# A minibinder against the strands of PqqD

Target, coenzyme PQQ synthesis protein D (PqqD) from Methanobacterium: MNKIYDISSLVVADDVVSCNLDDEVAILNTQSGIYYGLDPIGAKIWNSLQKPCSISDLIELILEEYDVEEERFKTDLLDLVNDLKEKGLVKVNVSN

Starting minibinder, 90 residues: MLSRKEIIELLKKEGLIKSPEELNAIIREADENGEEKDITVILLKEEIDGEVVYRSIYIDENGEIEESYLTKEEVKEIFKKYEKILKKLQ

Modelled complex:
């Protein structure tokens, strides 16, 4: 399995509508019709992905702001990112 | 059909926003046939009498504008409505 966390970035996909609702986010993929809701930590990650952002940057951002177990968060973050990619909400941005 | 830029210009002209940064989401409403005739614009949250609300600006196909104030849950229901419509068209 290739790990590209430090040399590539993630960004929200095209054709996605999102709306900030207090500390949460509601998301709709307008091509597939998939709805996705994000809790406060997920919403912070989502808003950071409005611009290309690496996994390492996301880990650093959340660990600085939230009192979470680092290894548990890394696992949860990778699961979230994979889920968002599978649902067409986030894409890999391979550029410098 | 109005572009994002045309929507912003219309809302400014009507005195409903001062700048594009006030926009939270633009939802192009599809009917049961998939035709996008109406637009809902959700603005950033406001606090009115201690309650968090979102101004919702509805623009129909004739250009008529209605403004309402929605709760977080009401905005989520709008998104879930379009999930159902879009999945039905699949």
């Amino acid at each position: 399995m290739n790990k590209i966390y430090d040399i590539s970035s993630l960004v929200v996909a095209d054709d996605v509508v999102s709306c900030n609702l207090d500390d949460e986010v509601a998301i709709l993929n307008t091509q597939s019709g998939i709805y996705y809701g994000l809790d406060p930590i997920g919403a912070k990650i989502w808003n950071s992905l409005q611009k290309p952002c690496s996994i390492s940057d996301l880990i650093e951002l959340i660990l600085e702001e939230y009192d979470v177990e680092e290894e548990r968060f890394k696992t949860d973050l990778l699961d979230l990112v994979n889920d968002l990619k599978e649902k067409g909400l986030v894409k890999v941005n391979v550029s410098n | 059909m109005l572009s994002r830029k045309e929507i912003i210009e219309l809302l400014k002209k009507e005195g409903l926003i001062k700048s594009p940064e006030e926009l939270n989401a633009i939802i192009r409403e599809a009917d049961e046939n998939g035709e996008e005739k109406d637009i809902t614009v959700i603005l950033l949250k406001e606090e009115i009498d201690g309650e968090v609300v979102y101004r919702s600006i509805y623009i129909d196909e004739n250009g008529e504008i209605e403004e309402s104030y929605l709760t977080k849950e009401e905005v989520k229901e709008i998104f879930k409505k379009y999930e159902k419509i879009l999945k039905k068209l699949q």

The site runs from Val17 to Tyr35 of the target and consists mostly of strands. It offers nonpolar surface at Val17, Cys19, Leu21, Ala26, Leu28 and Tyr35, an acidic edge at Asp22 and Glu24, and a loop from Thr30 to Ser32. The binder lays its second helix across this surface, while its own strands meet target residues Cys19 to Asp22.

Every structure and every effect on binding described here is a model's prediction, plausible perhaps, but never measured. Each candidate is made from the best design so far, called the reference, and is compared with it.

## The binder's strands and second helix

S56A comes out ahead in the prediction and becomes the reference. Position 56 lies in the binder's fourth strand, and neither serine nor alanine keeps a contact with the target. Dropping the hydroxyl may suit the binder's own packing, but the interface does not explain the gain.

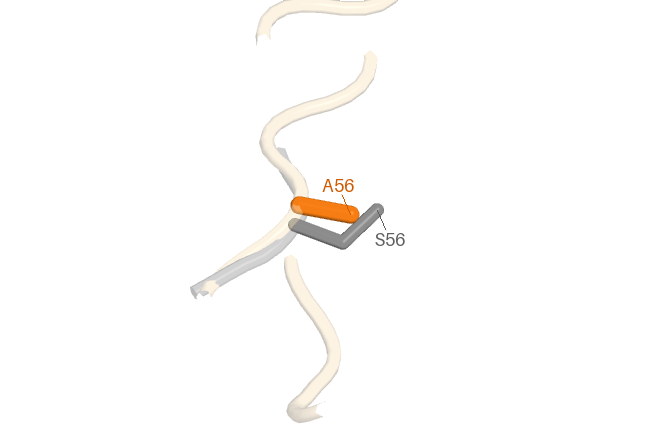
S56A, with the old side chain in gray and the new in orange; target residues, blue in these close-ups, are too distant to appear here. Dashes in these pictures mark polar contacts in a single prediction; the text counts only contacts that most of the models share.

A25Y+I42W+K87L is computed to be strongly unfavorable. In the reference, the binder's strand residues Ala25 and Ile42 both rest against target Cys19, while Lys87 on the helix only grazes target Ser32 and Gly33. The candidate cannot be placed reliably on the target, so its contacts are unknown. Two large rings may overfill the space around Cys19, though no edit is tested alone.

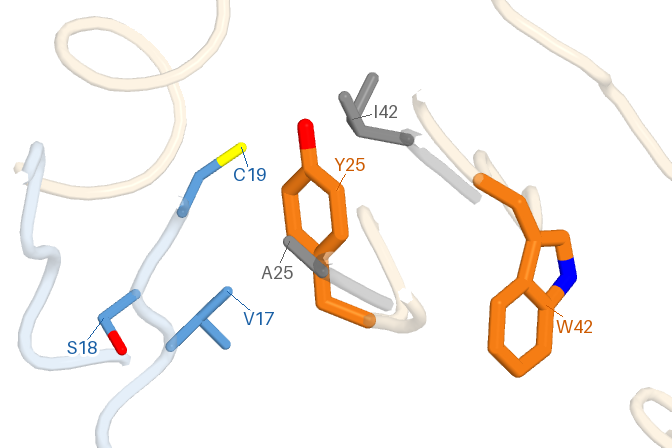
A25Y and I42W, overlaid on the reference pose beside target Val17, Ser18 and Cys19.

F79W+L86N falls far behind in the prediction. Binder Phe79 sits at the center of the interface, reaching from the second helix to target Val17 through Cys19, Ala26 through Leu28, and Tyr35. Two turns along, Leu86 covers target Leu28, Thr30 and Gly33. With both replaced, no trustworthy pose emerges. Tryptophan may be too bulky for its place, asparagine too polar for its own, or both.

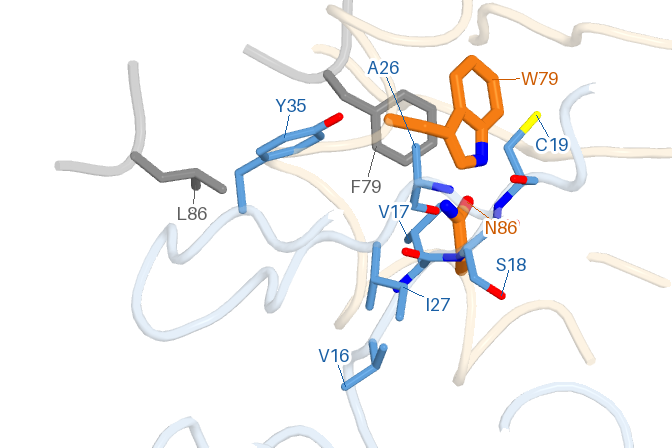
F79W and L86N, superimposed on the reference pose with target Val16 to Cys19, Ala26, Ile27 and Tyr35.

V52K+G63L+E83S is computed to be favorable, and all three edits are carried forward. On the binder's helix, Glu83 lies against target Tyr35 and hydrogen-bonds to its backbone, whereas the shorter Ser83 bonds to the backbone of target Gly33. Binder positions 52 and 63, in the fourth and fifth strands, hold no steady contact on either side of this comparison.

Elsewhere, binder Tyr54 gains a hydrogen bond and Lys72 a salt bridge, both to target Asp22, and binder Lys87 settles against target Ile34. A smaller residue at 83 may let the helix seat differently, but the credit belongs to the edits as a set.

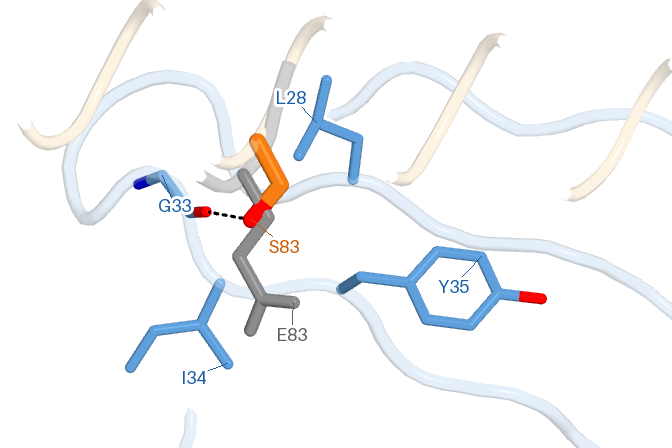
E83S among target Leu28, Gly33, Ile34 and Tyr35.

With I27T+L86Q, the design comes out far behind in the prediction. Position 27, in the binder's first strand, only brushes target Val17 with either side chain. The clearer change is on the helix, where Gln86 merely skims target Leu28, Thr30 and Gly33, which leucine covers well. Binder Lys87 also loses target Ile34. A polar amide is probably a poor substitute on this patch, as may also be true of the earlier asparagine.

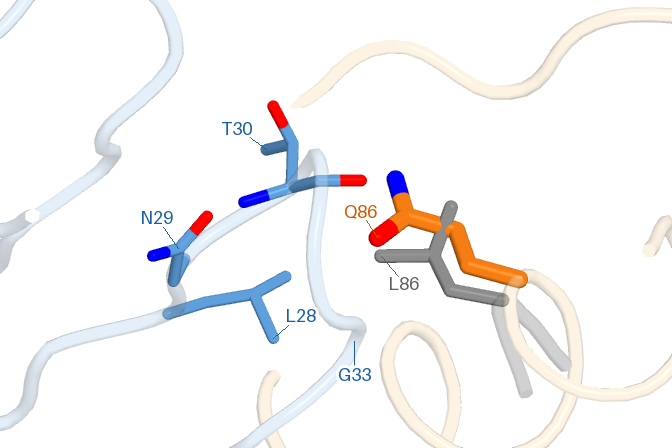
L86Q facing target Leu28, Asn29, Thr30 and Gly33.

The prediction puts L16Y+Y82F ahead, making it the new reference. Binder position 16 is in a loop and has no lasting target contact before or after. Position 82, on the helix, lightly touches target Leu28 with either ring. Losing a hydroxyl near a leucine could help, but the contacts do not account for the gain. Indeed, the recently acquired Tyr54 bond to target Asp22 and the Lys87 contact with target Ile34 both disappear.

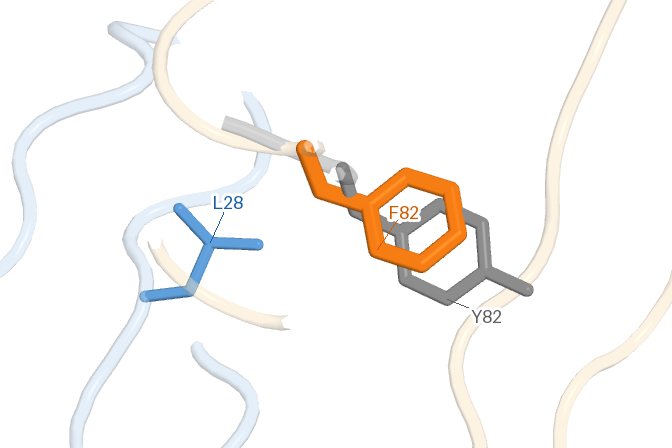
Y82F next to target Leu28.

## Target Cys19 and the acidic edge

E29V+L43I is computed to be unfavorable by a wide margin. Position 29, in the binder's first strand, stays out of the interface. In the second strand, the new Ile43 meets target Cys19, which Leu43 does not, and neighboring Ile42 loses that contact. Binder Lys45 gives up its salt bridge to target Asp22, although Tyr54 regains a hydrogen bond there. Adjacent strand residues normally point in opposite directions, so this exchange suggests that the strand has shifted or twisted.

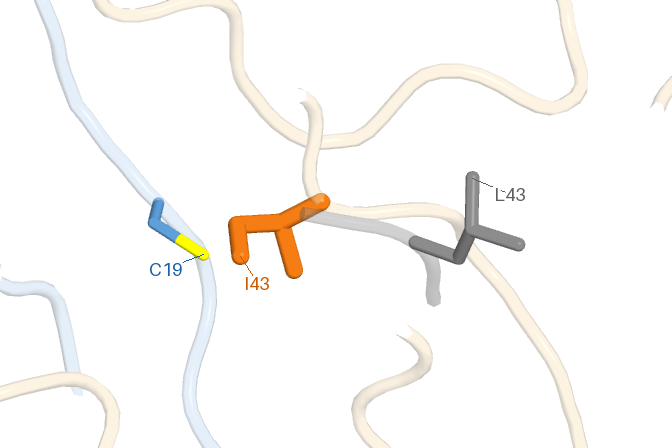
L43I beside target Cys19.

K45P, a single edit, lands far behind in the prediction. From a binder loop, Lys45 forms a salt bridge with target Asp22, whereas proline makes no steady contact. Binder Phe79 also loses target Ile27, while Lys87 picks up target Ile34. Proline both removes the positive charge and constrains the backbone, so the cost may reflect loop shape as well as the missing bridge.

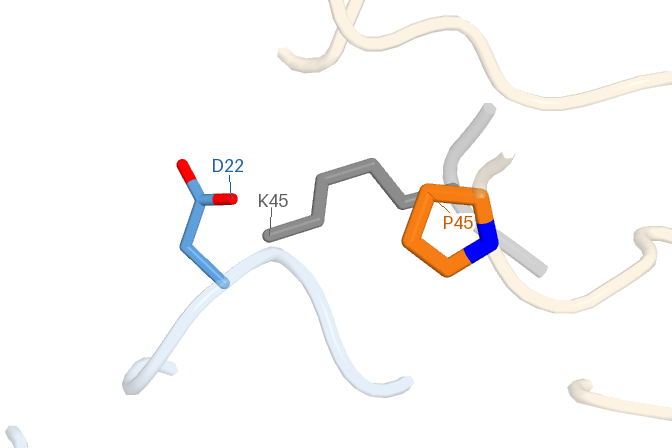
K45P near target Asp22.

## The second helix and the acidic edge

For K76E+F79W, the computed effect is strongly unfavorable. Binder Lys76 does two jobs in the reference: its hydrocarbon stem lies along target Leu21, and its charged tip pairs with target Glu24. The candidate has no dependable pose. Glutamate would put an acid opposite an acid, and tryptophan would again have to fit where Phe79 nestles into the target's strands. Both candidates carrying Trp79 lack a clear placement, which casts suspicion on the larger ring without isolating it.

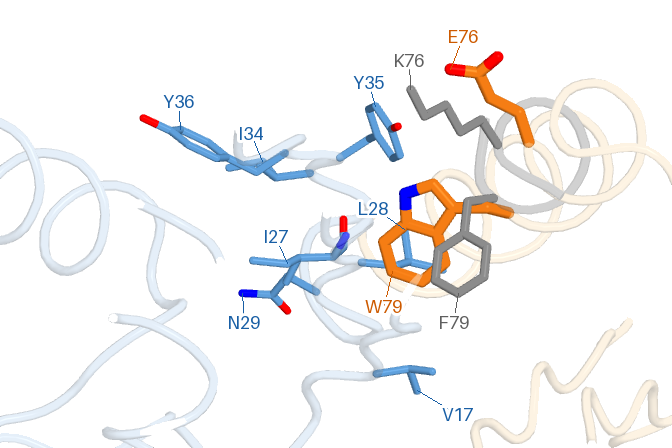
F79W and K76E, laid over the reference pose with target residues including Val17, Ile27, Leu28 and Tyr35.

K76F+Q90L comes out far behind in the prediction. Phenylalanine at binder position 76 might still cover target Leu21, but it cannot form a salt bridge with Glu24. At the binder's C-terminus, Gln90 hydrogen-bonds to the backbone of target Gln31, and leucine has no polar side chain to offer there. Either change could matter, but the candidate's placement is too uncertain to tell.

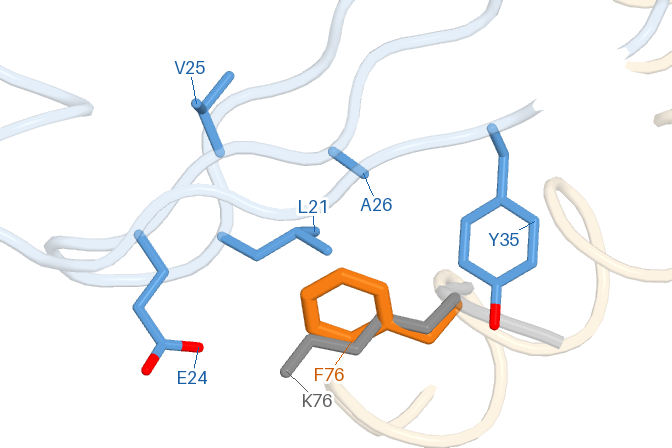
K76F with target Leu21, Glu24, Val25, Ala26 and Tyr35.

K52E+A56V is computed to be unfavorable. Although binder Lys52 shows no steady contact when first introduced, it forms a salt bridge with target Asp22 in the current reference. Glu52 puts a negative charge near that same aspartate, so repulsion is a likely cause. Binder Lys87 gains target Ile34 without rescuing the design. Val56, like alanine, stays clear of the target, though it could disturb the binder internally.

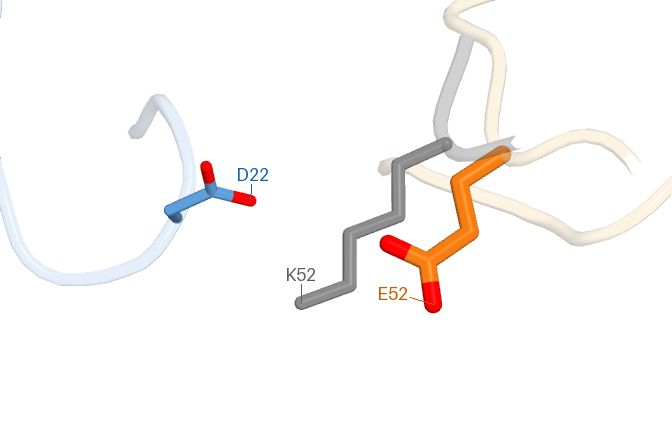
K52E opposite target Asp22.

K76E+F82Y comes out behind in the prediction. Binder Glu76 still leans on target Leu21, but the salt bridge to Glu24 is gone. The restored Tyr82 grazes target Leu28 much as phenylalanine does. Binder Phe79 slips away from target Ala26 and Ile27, while Lys87 gains target Ile34. The lost charge pair plausibly contributes. The setback is also milder than with K76E+F79W, further suggesting that tryptophan adds a cost of its own.

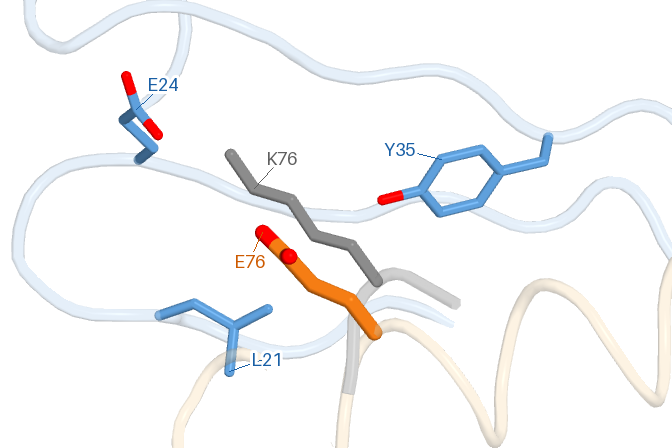
K76E alongside target Leu21, Glu24 and Tyr35.

## The strands at Cys19 and Asn20, and the surrounding scaffold

The prediction places I42V+E73K+K84E far behind. Valine is one carbon shorter than isoleucine, and at binder position 42 it no longer reaches target Cys19. Binder Asn24 also stops nestling against target Asn20. The charge reversals at 73 and 84 lie on the second helix and have no steady target contact before or after. Looser packing at Cys19 is the most visible explanation, although the charges could act indirectly.

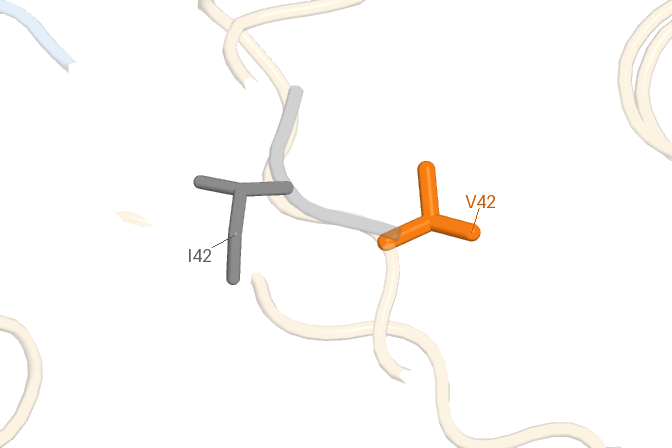
I42V, with the reference binder overlaid on the candidate's pose and no target residue near enough to draw.

N24Y+I27E is computed to be highly unfavorable. Both edits lie in the binder's first strand. Asn24 fits against target Cys19 and Asn20 and hydrogen-bonds to the Asn20 backbone, whereas Tyr24 only brushes target Thr30. Glu27 loses isoleucine's faint touch on target Val17. Binder Ala25 and Ile42 both leave Cys19, and the bridge from Lys45 to target Asp22 breaks. This side of the binder appears displaced, perhaps by the bulky ring, the new charge or both.

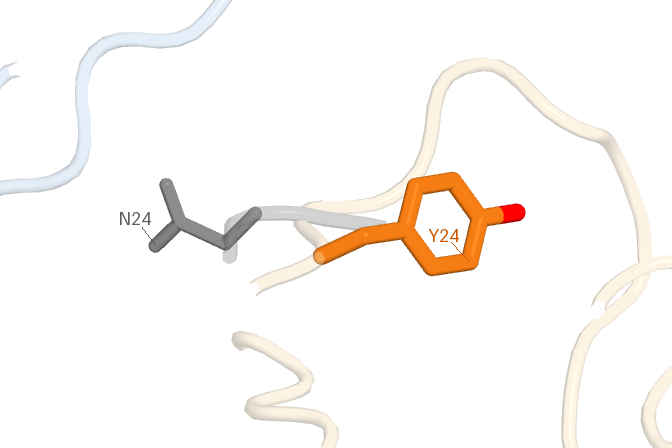
N24Y, with the reference binder superimposed on the candidate's pose and no target residue within drawing range.

R4N+I7V+Y58F trails the reference in the prediction. Positions 4 and 7 belong to the binder's first helix and 58 to its fourth strand. None engages the target before or after, so the contacts offer no explanation. An effect on the binder's own fold is possible.

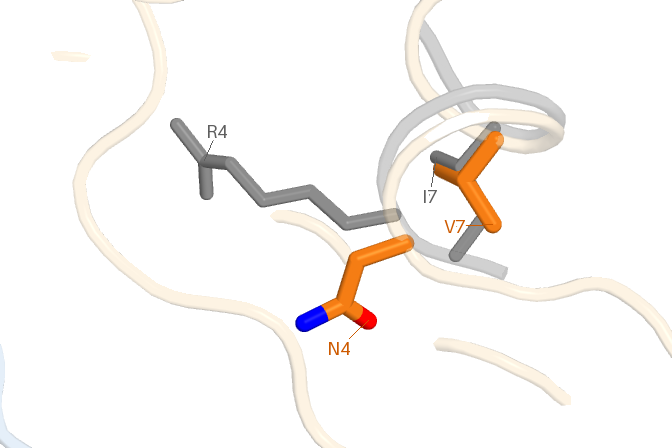
R4N and I7V, with no target residue close enough to show.

R28N+L43I+E73K is computed to be very unfavorable. Binder positions 28, in the first strand, and 73, on the helix, remain outside the interface. Ile43 again takes over target Cys19 from Ile42, and at target Asp22 the Lys45 salt bridge again gives way to a Tyr54 hydrogen bond. The same rearrangement with different companion edits points to L43I as the likely cause. Isoleucine matches leucine in size but branches closer to the backbone, which can change how a strand packs.

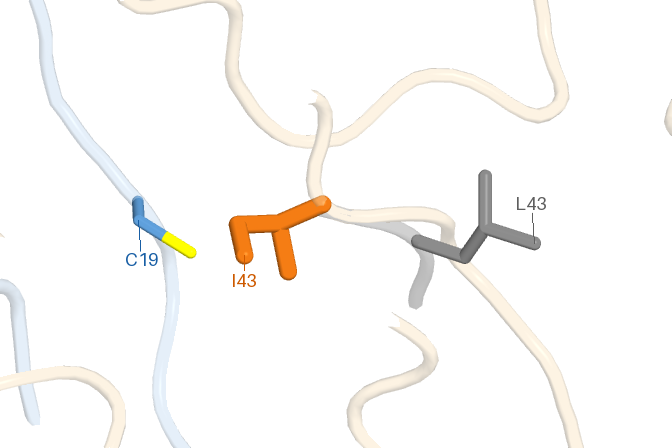
L43I and the target's Cys19.

P20E comes out about level in the prediction and is not carried forward. Neither residue makes a lasting target contact from this binder loop, which seems to tolerate the change in charge and flexibility.

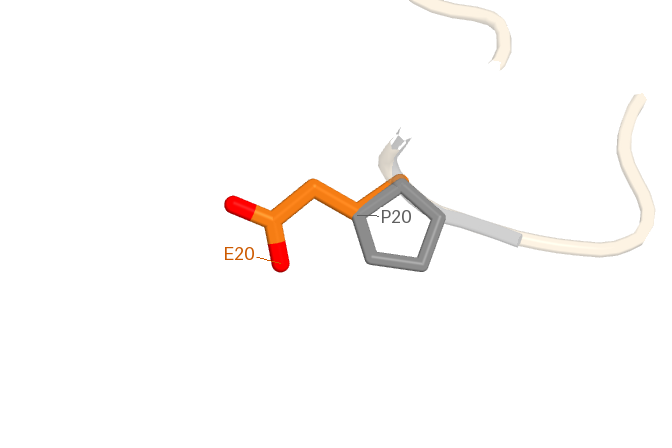
P20E, with no target residue near enough to appear.

## The whole interface

The best design is the reference established by L16Y+Y82F. In full it carries L16Y+V52K+S56A+G63L+Y82F+E83S, and it comes out far ahead of the starting design in the prediction, with a confidently modelled interface.

Final sequence: MLSRKEIIELLKKEGYIKSPEELNAIIREADENGEEKDITVILLKEEIDGEKVYRAIYIDENLEIEESYLTKEEVKEIFKKFSKILKKLQ

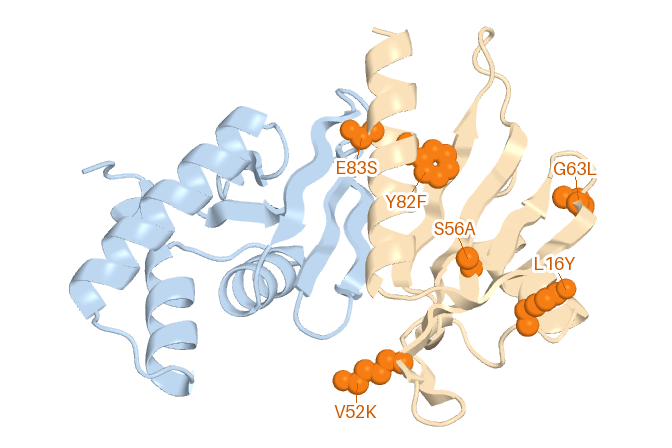
The final complex, with the target in pale blue, the binder in pale orange and the side chains that differ from the start as orange spheres.

The predictions favor a closely fitted nonpolar center. Binder Phe79 spans the target's strands, Leu86 covers target Leu28, Thr30 and Gly33, and Ala25 and Ile42 meet target Cys19, with leucine retained at binder position 43. Binder Tyr54, Val75 and the stems of Lys72 and Lys76 gather around target Leu21.

At the rim, they favor positive charge, with binder Lys45 and Lys52 facing target Asp22, and Lys72 and Lys76 facing target Glu24. Polar binder residues bond to the target's backbone: Asn24 at Asn20, Tyr54 at Asp22, Ser83 at Gly33 and Gln90 at Gln31. Away from the contacts, alanine is preferred to serine at binder position 56.

The predictions argue against proline at binder position 45. On the evidence of combined edits, they also disfavor bulkier residues at 24, 25, 42 and 79, a shorter one at 42, isoleucine at 43, polar amides at 86, and acids at 52 or 76, where the binder faces the target's acidic edge.